# Nanobody variants against a Burkholderiales transcriptional regulator

Target, a transcriptional regulator from Burkholderiales (possibly a single domain): MEKLLAFLNSLPKAERLELVTRCETSEGYLRKAISKRQKLGESLCINLDRESRGAVRCEDLRPDVDWAYLRSTQAPAPAQAPAAGEVDHG

Starting nanobody, numbered sequentially along the chain: EVQLVESGGGLVQPGGSLRLSCAASGFTFEFFSMSWVRQAPGKGLEWVATILPSGGTIYYVDSVKGRFTISRDNAKKSLYLQMNSLRAEDTAVYYCARDRVGGSPDPGGMTFSHRGQGTLVTVSS

The two are predicted to dock like this:
Amino acid sequence: MEKLLAFLNSLPKAERLELVTRCETSEGYLRKAISKRQKLGESLCINLDRESRGAVRCEDLRPDVDWAYLRSTQAPAPAQAPAAGEVDHG
Amino acid sequence: EVQLVESGGGLVQPGGSLRLSCAASGFTFEFFSMSWVRQAPGKGLEWVATILPSGGTIYYVDSVKGRFTISRDNAKKSLYLQMNSLRAEDTAVYYCARDRVGGSPDPGGMTFSHRGQGTLVTVSS
Repeated sequence: MEKLLAFLNSLPKAERLELVTRCETSEGYLRKAISKRQKLGESLCINLDRESRGAVRCEDLRPDVDWAYLRSTQAPAPAQAPAAGEVDHG
Repeated sequence: EVQLVESGGGLVQPGGSLRLSCAASGFTFEFFSMSWVRQAPGKGLEWVATILPSGGTIYYVDSVKGRFTISRDNAKKSLYLQMNSLRAEDTAVYYCARDRVGGSPDPGGMTFSHRGQGTLVTVSS
């Protein structure tokens, strides 16, 4: 959670607003959760990881969740890949 | 104040190699995706490569895949581009750029908040 606070403080206001909007949350909620040491929901952790481009990882936010297991069970798609617009994993 | 300073450009023969560096200061480097973009003489900007904050995810424009390697050292606040098998069409001014958070998620979208002054790479026999 200290890394999340440092990340939020490092962003210009406009970029921070876009980030929290894309994460379907608010700056106020995040700052309150940090202040009160509240656990963030797993979906919000995933959103923050994705929208920060991995600057703040799920492992940083919820080290009590076995993210490594989840990552190891998601193999690449079978030999037939989806059509144009395929998503790379990180 | 955000500063990005590129170095390592020069004159090189086709098939040669160069290593570009970018020294970053004035911001928390490890929190930002970083890109290399280039501008050939008389042309517009072309996106070359992007590396995400942890260095674990990397994207390249098709024309440089297999020849260029982007890397970063977050402890040294530095971005690098190793350029191998250089071709005449790689001649350009190369810029280090900090990507904008909350902009387009596309790596080739060239939504960056800051760009350096560039370093010239000339590939000529």

All structures and outcomes here are computational predictions of the interface, not measurements.

1. The first variant makes two swaps in the binder's CDR3, P105R and D106N. P105 only grazes target R22 and R53, and D106 has no lasting contact. Relative to the starting design, predicted binding improves. R105 forms a salt bridge with target E51, which probably outweighs the cost of lying near the positive charges of target R22 and R50. N106 stays clear of the target. Both swaps are kept, and this variant becomes the parent, the design on which further swaps are made.

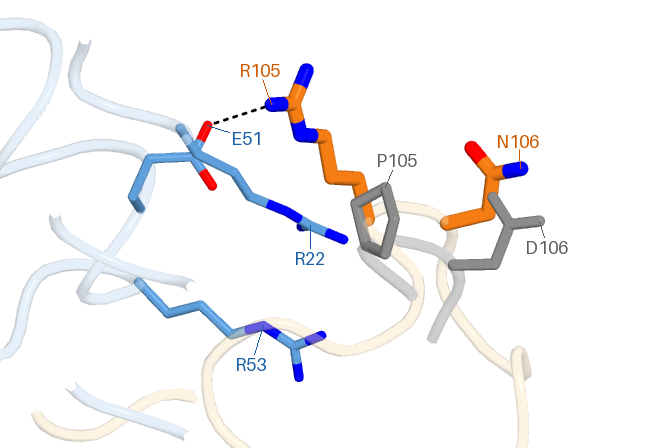
P105R and D106N with target R22, E51 and R53; old side chains are gray, new ones orange and target residues blue. Only one of the repeated predictions is pictured each time, with dashes for its possible hydrogen bonds; the text goes by what most predictions agree on, which may be fewer bonds.

2. G103D and R105K alter a glycine whose backbone hydrogen-bonds to target R22 and the arginine paired with target E51. Were the binder to take on both, the expected result would be weaker binding. D103 merely brushes target R22 and R53, K105 brushes R53, and both the hydrogen bond and the salt bridge are gone. The loop may need glycine's flexibility, or lysine may be a poor substitute for arginine's broad charged group. The parent stays.

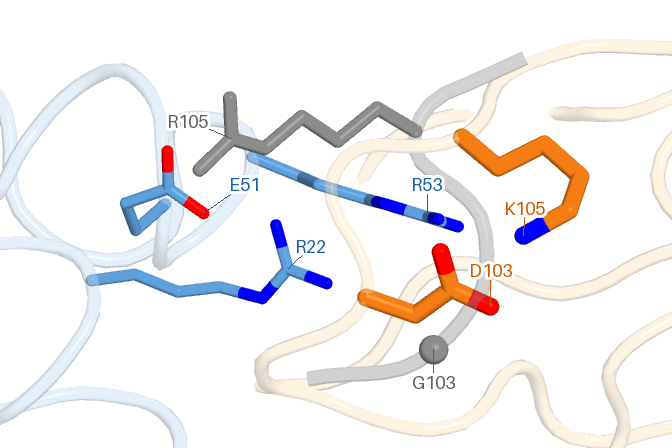
G103D and R105K with target R22, E51 and R53.

3. R98A and S113A trim two CDR3 side chains near target E15: R98 forms a salt bridge with it, while S113 hardly reaches it. If tested, this variant is predicted to come out far behind the parent. It has no reliable bound pose, so its contacts cannot be read. Losing the charge pair is the likelier cause, though neither swap is tried alone. Both are dropped.

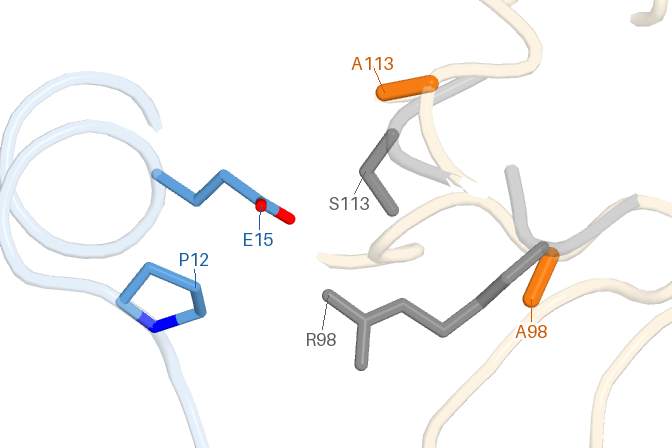
R98A and S113A laid onto the parent's pose, with target P12 and E15.

4. L52Y and I58K lie in CDR2, where L52 rests against target R53 and I58 makes no regular contact. Modelled binding improves on the parent's. Y52 still lies against R53, K58 stays off the target, and binder S33 in CDR1 gains a hydrogen bond to R53. An aromatic ring suits the flat end of an arginine and may hold it within reach of S33, but the swaps are not separated. Both carry forward.

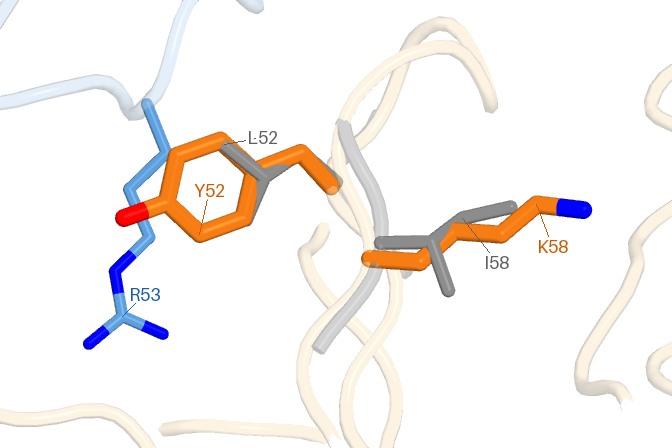
L52Y and I58K with target R53.

5. G103A and S113D change the glycine bonded to target R22 and the serine at the fringe of target E15. With this pair, the binder would be expected to suffer a large loss of binding. No dependable pose emerges. A methyl group may disturb the turn at 103, an aspartate at 113 may repel E15, or both. The parent is retained.

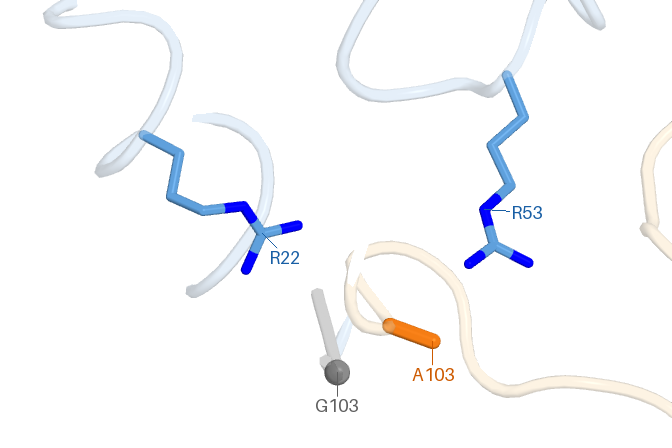
G103A with target R22 and R53.

6. N106D restores the starting residue at a CDR3 position with no persistent target contact. In a test, it is predicted to finish about level with the parent. D106 only skims target R53. The position seems indifferent to this choice, which points to P105R as the source of the gain in variant 1. The parent keeps N106.

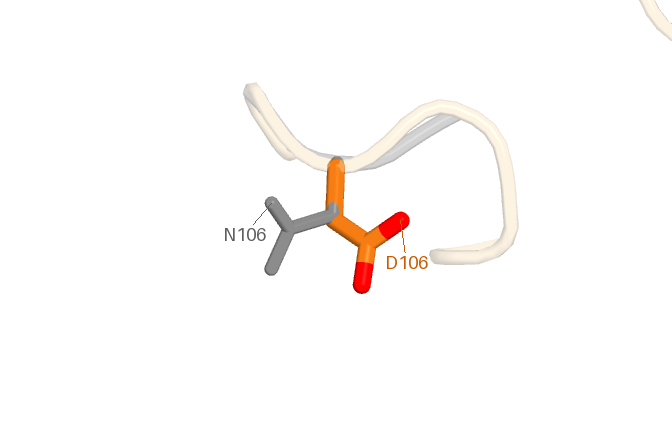
N106D, with no target residue close enough to draw.

7. S54W replaces a small CDR2 residue that does not engage the target. Relative to the parent, computed binding improves. W54 lies against target K3 and A55 and hydrogen-bonds to the backbone of A55. The large indole probably spans a gap that serine cannot, covering the alanine and the hydrocarbon stretch of the lysine. This variant becomes the parent.

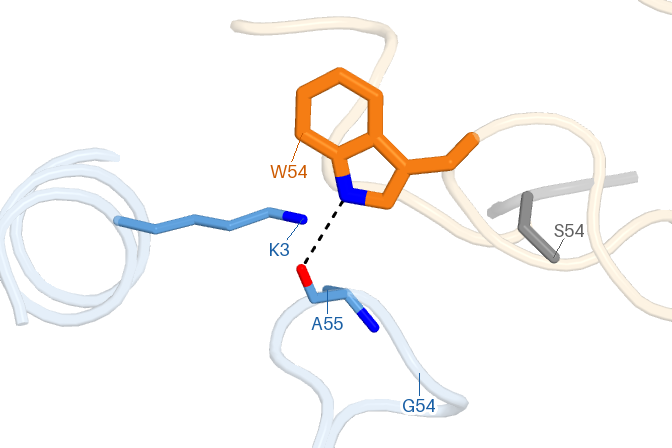
S54W with target K3, G54 and A55.

8. S33G and W54S remove the hydroxyl of a serine bonded to target R53 and the ring that covers target K3 and A55. Were both adopted, predicted binding would fall sharply. Neither G33 nor S54 keeps hold of the target. Undoing the tryptophan's gain presumably explains part of the drop, and the missing bond to R53 may add to it. Neither swap is kept.

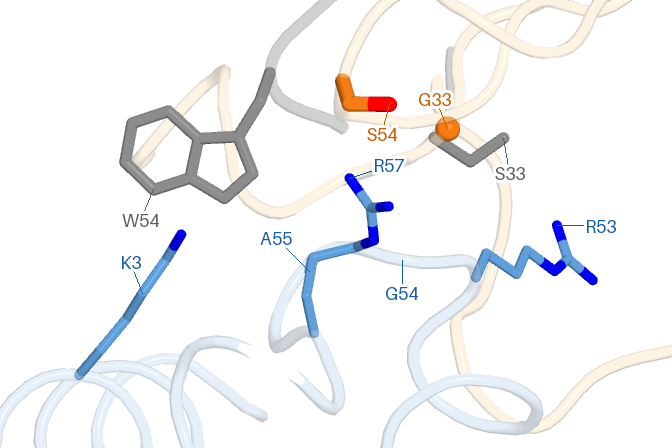
S33G and W54S with target K3, R53, G54, A55 and R57.

9. R98N and G102Q involve the binder's salt bridge to target E15 and a backbone hydrogen bond from G102 to target R22. This variant is expected to trail the parent by a wide margin. Its placement on the target is uncertain. Asparagine is shorter than arginine and uncharged, while glutamine may crowd the loop against the target helix, so either could be responsible. The parent stands.

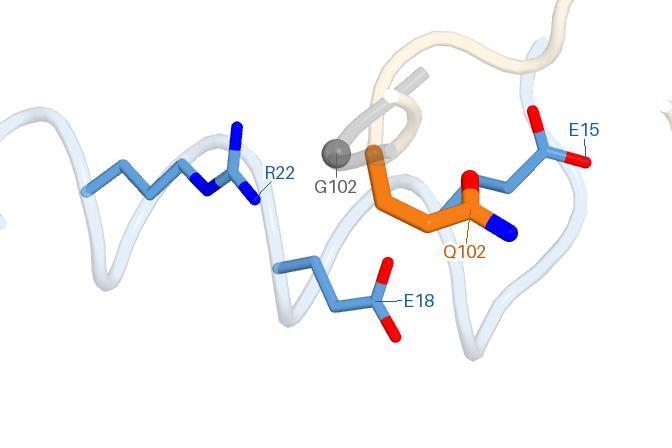
G102Q laid onto the parent's pose, with target E15, E18 and R22.

10. Y52N and V101P come next. Binder Y52 leans on target R53, while V101 nestles among target L11, E15 and L19 and hydrogen-bonds to E15 through its backbone. Predicted binding deteriorates greatly, and no trustworthy pose is found. Proline lacks a backbone NH and restricts the loop's shape, so it plausibly breaks the bond to E15. Losing the ring at 52 may contribute. Both swaps are discarded.

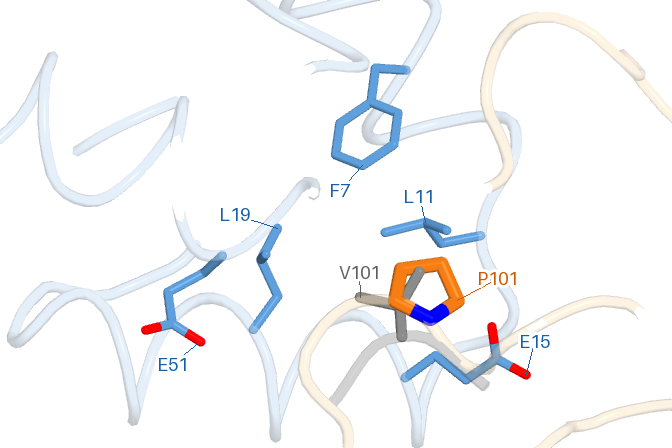
V101P with target F7, L11, E15, L19 and E51.

11. R98N and R100N neutralize two CDR3 arginines. R98 pairs with target E15, and R100 lies along E15 while forming a salt bridge with target E18. Taking on both would bring a large loss of modelled binding. The complex cannot be placed with confidence, but the result fits a need for positive charge opposite this acidic stretch of helix. The parent is unchanged.

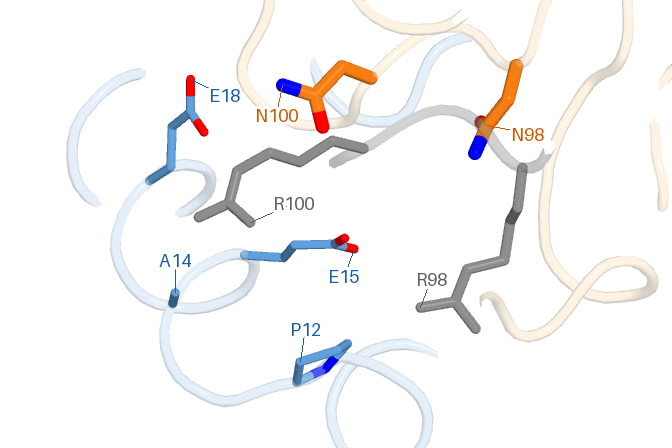
R98N and R100N with target P12, A14, E15 and E18.

12. F32W enlarges a CDR1 ring that sits on target S10 and L11. If tested, it is predicted to come out behind the parent. W32 contacts target L11, P12 and E15, and the salt bridge from binder R98 to E15 disappears. The bigger ring seems to intrude on that charge pair, costing more than its new contacts return. F32 stays.

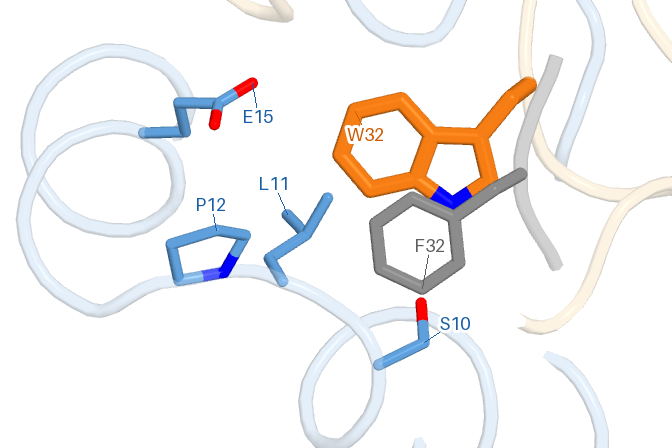
F32W with target S10, L11, P12 and E15.

13. W54S and G102T replace the tryptophan on target K3 and A55 and a glycine bonded to target R22. Compared with the parent, computed binding deteriorates sharply. S54 loses touch with the target. T102 keeps the backbone bond to R22, hydrogen-bonds to target E18, and presses against E18, L19 and R22. Meanwhile binder V101 trades contact with target E15 for F7, and binder S33 loses its bond to target R53. Threonine may be shifting the loop, but its effect cannot be separated from the loss of W54. Neither swap carries forward.

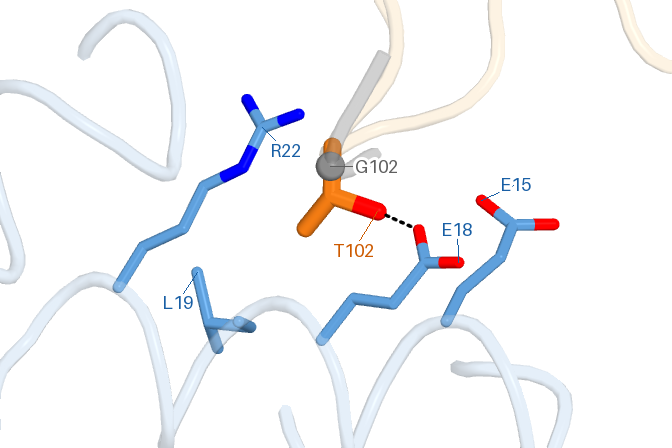
G102T with target E15, E18, L19 and R22.

14. S33Q and V101K lengthen the serine bonded to target R53 and the valine seated among target L11, E15 and L19. Were the binder to carry them, the expected result would be much weaker binding. No convincing pose is obtained. Lysine would put a charge against two leucines, and glutamine may be too long for the serine's place, though both explanations are inferences from the parent's structure. The parent remains.

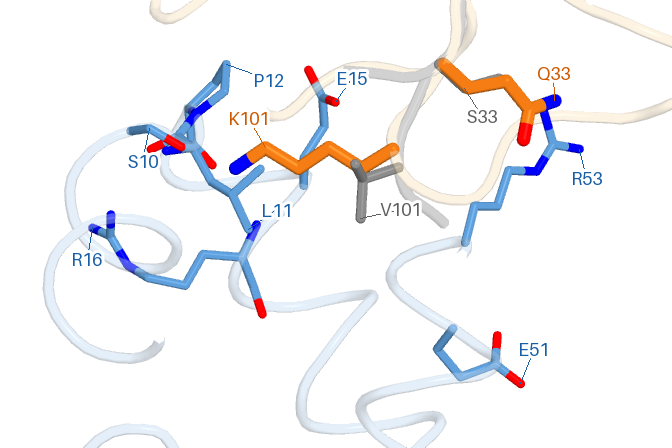
S33Q and V101K laid onto the parent's pose, with target residues including L11, E15, E51 and R53.

15. Y52N and W54N exchange two CDR2 aromatics, the first on target R53 and the second on target K3 and A55, for small amides. This variant is predicted to rank behind the parent. N52 hydrogen-bonds to the backbone of R53, N54 only grazes target G54 and R57, and binder S33 loses its bond to R53. The new polar contact apparently cannot replace the rings' packing. Since Y52N still allows a pose here, V101P is the likelier cause of the larger drop in variant 10. Both aromatics stay.

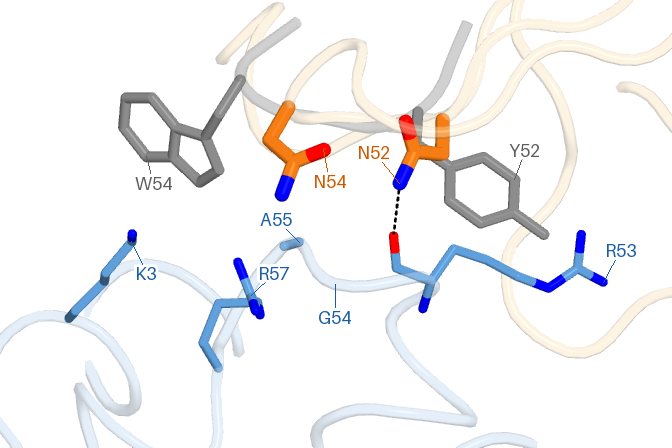
Y52N and W54N with target K3, R53, G54, A55 and R57.

16. F31W and G103W put tryptophans into CDR1 and CDR3. F31 fits against K3, A6, F7 and S10 on a target helix, and the backbone of G103 bonds to target R22. Predicted binding deteriorates severely, with no reliable pose. The site around F31 may be too snug for an indole, but bulk at 103 is also suspect, since every variant that replaces this glycine loses ground. Neither swap is kept.

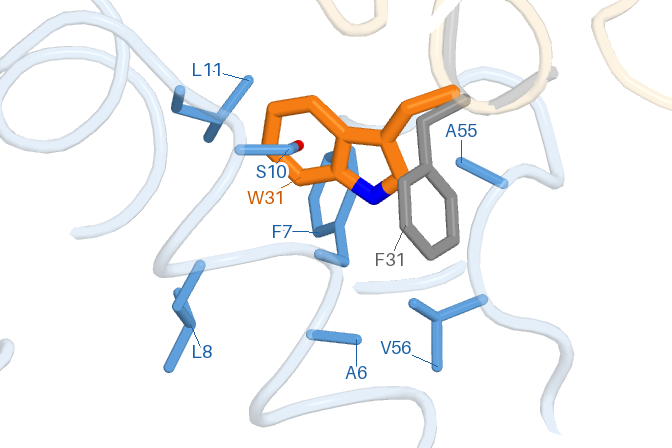
F31W laid onto the parent's pose, with target residues including A6, F7, S10, L11 and A55.

The best design overall is variant 7, which carries L52Y, S54W, I58K, P105R and D106N. Its interface is modelled with confidence, and it is predicted to bind far better than the starting nanobody.

Final sequence: EVQLVESGGGLVQPGGSLRLSCAASGFTFEFFSMSWVRQAPGKGLEWVATIYPWGGTKYYVDSVKGRFTISRDNAKKSLYLQMNSLRAEDTAVYYCARDRVGGSRNPGGMTFSHRGQGTLVTVSS

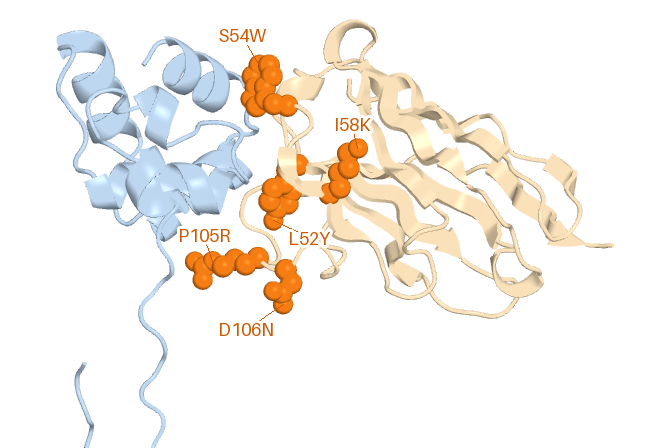
The final complex, with the target pale blue, the binder pale orange and side chains that differ from the start as orange spheres.

Against this target, the predictions favor aromatic packing from CDR1 and CDR2. Binder F31 and F32 cover the target from K3 to L11, and W54 reaches target K3 and A55. Target R53 is a hub: binder Y52 and P53 lie against it, S33 and the backbone of S104 hydrogen-bond to it, and D99 pairs with its charge. In CDR3, the predictions favor arginines at 98, 100 and 105, opposite target E15, E18 and E51 respectively. They also favor a compact hydrophobic residue with a free backbone NH at 101, and glycines at 102 and 103, whose backbones meet target R22. Position 106 accepts asparagine or aspartate, and K58 has no evident role at the interface.

The predictions argue against neutralizing the arginines, shrinking the CDR2 rings or enlarging F32 to tryptophan. They also disfavor replacing S33, putting proline or lysine at 101, and adding side chains to the two glycines. Most of these cautions rest on paired swaps, and the most direct evidence is for keeping F32 and W54.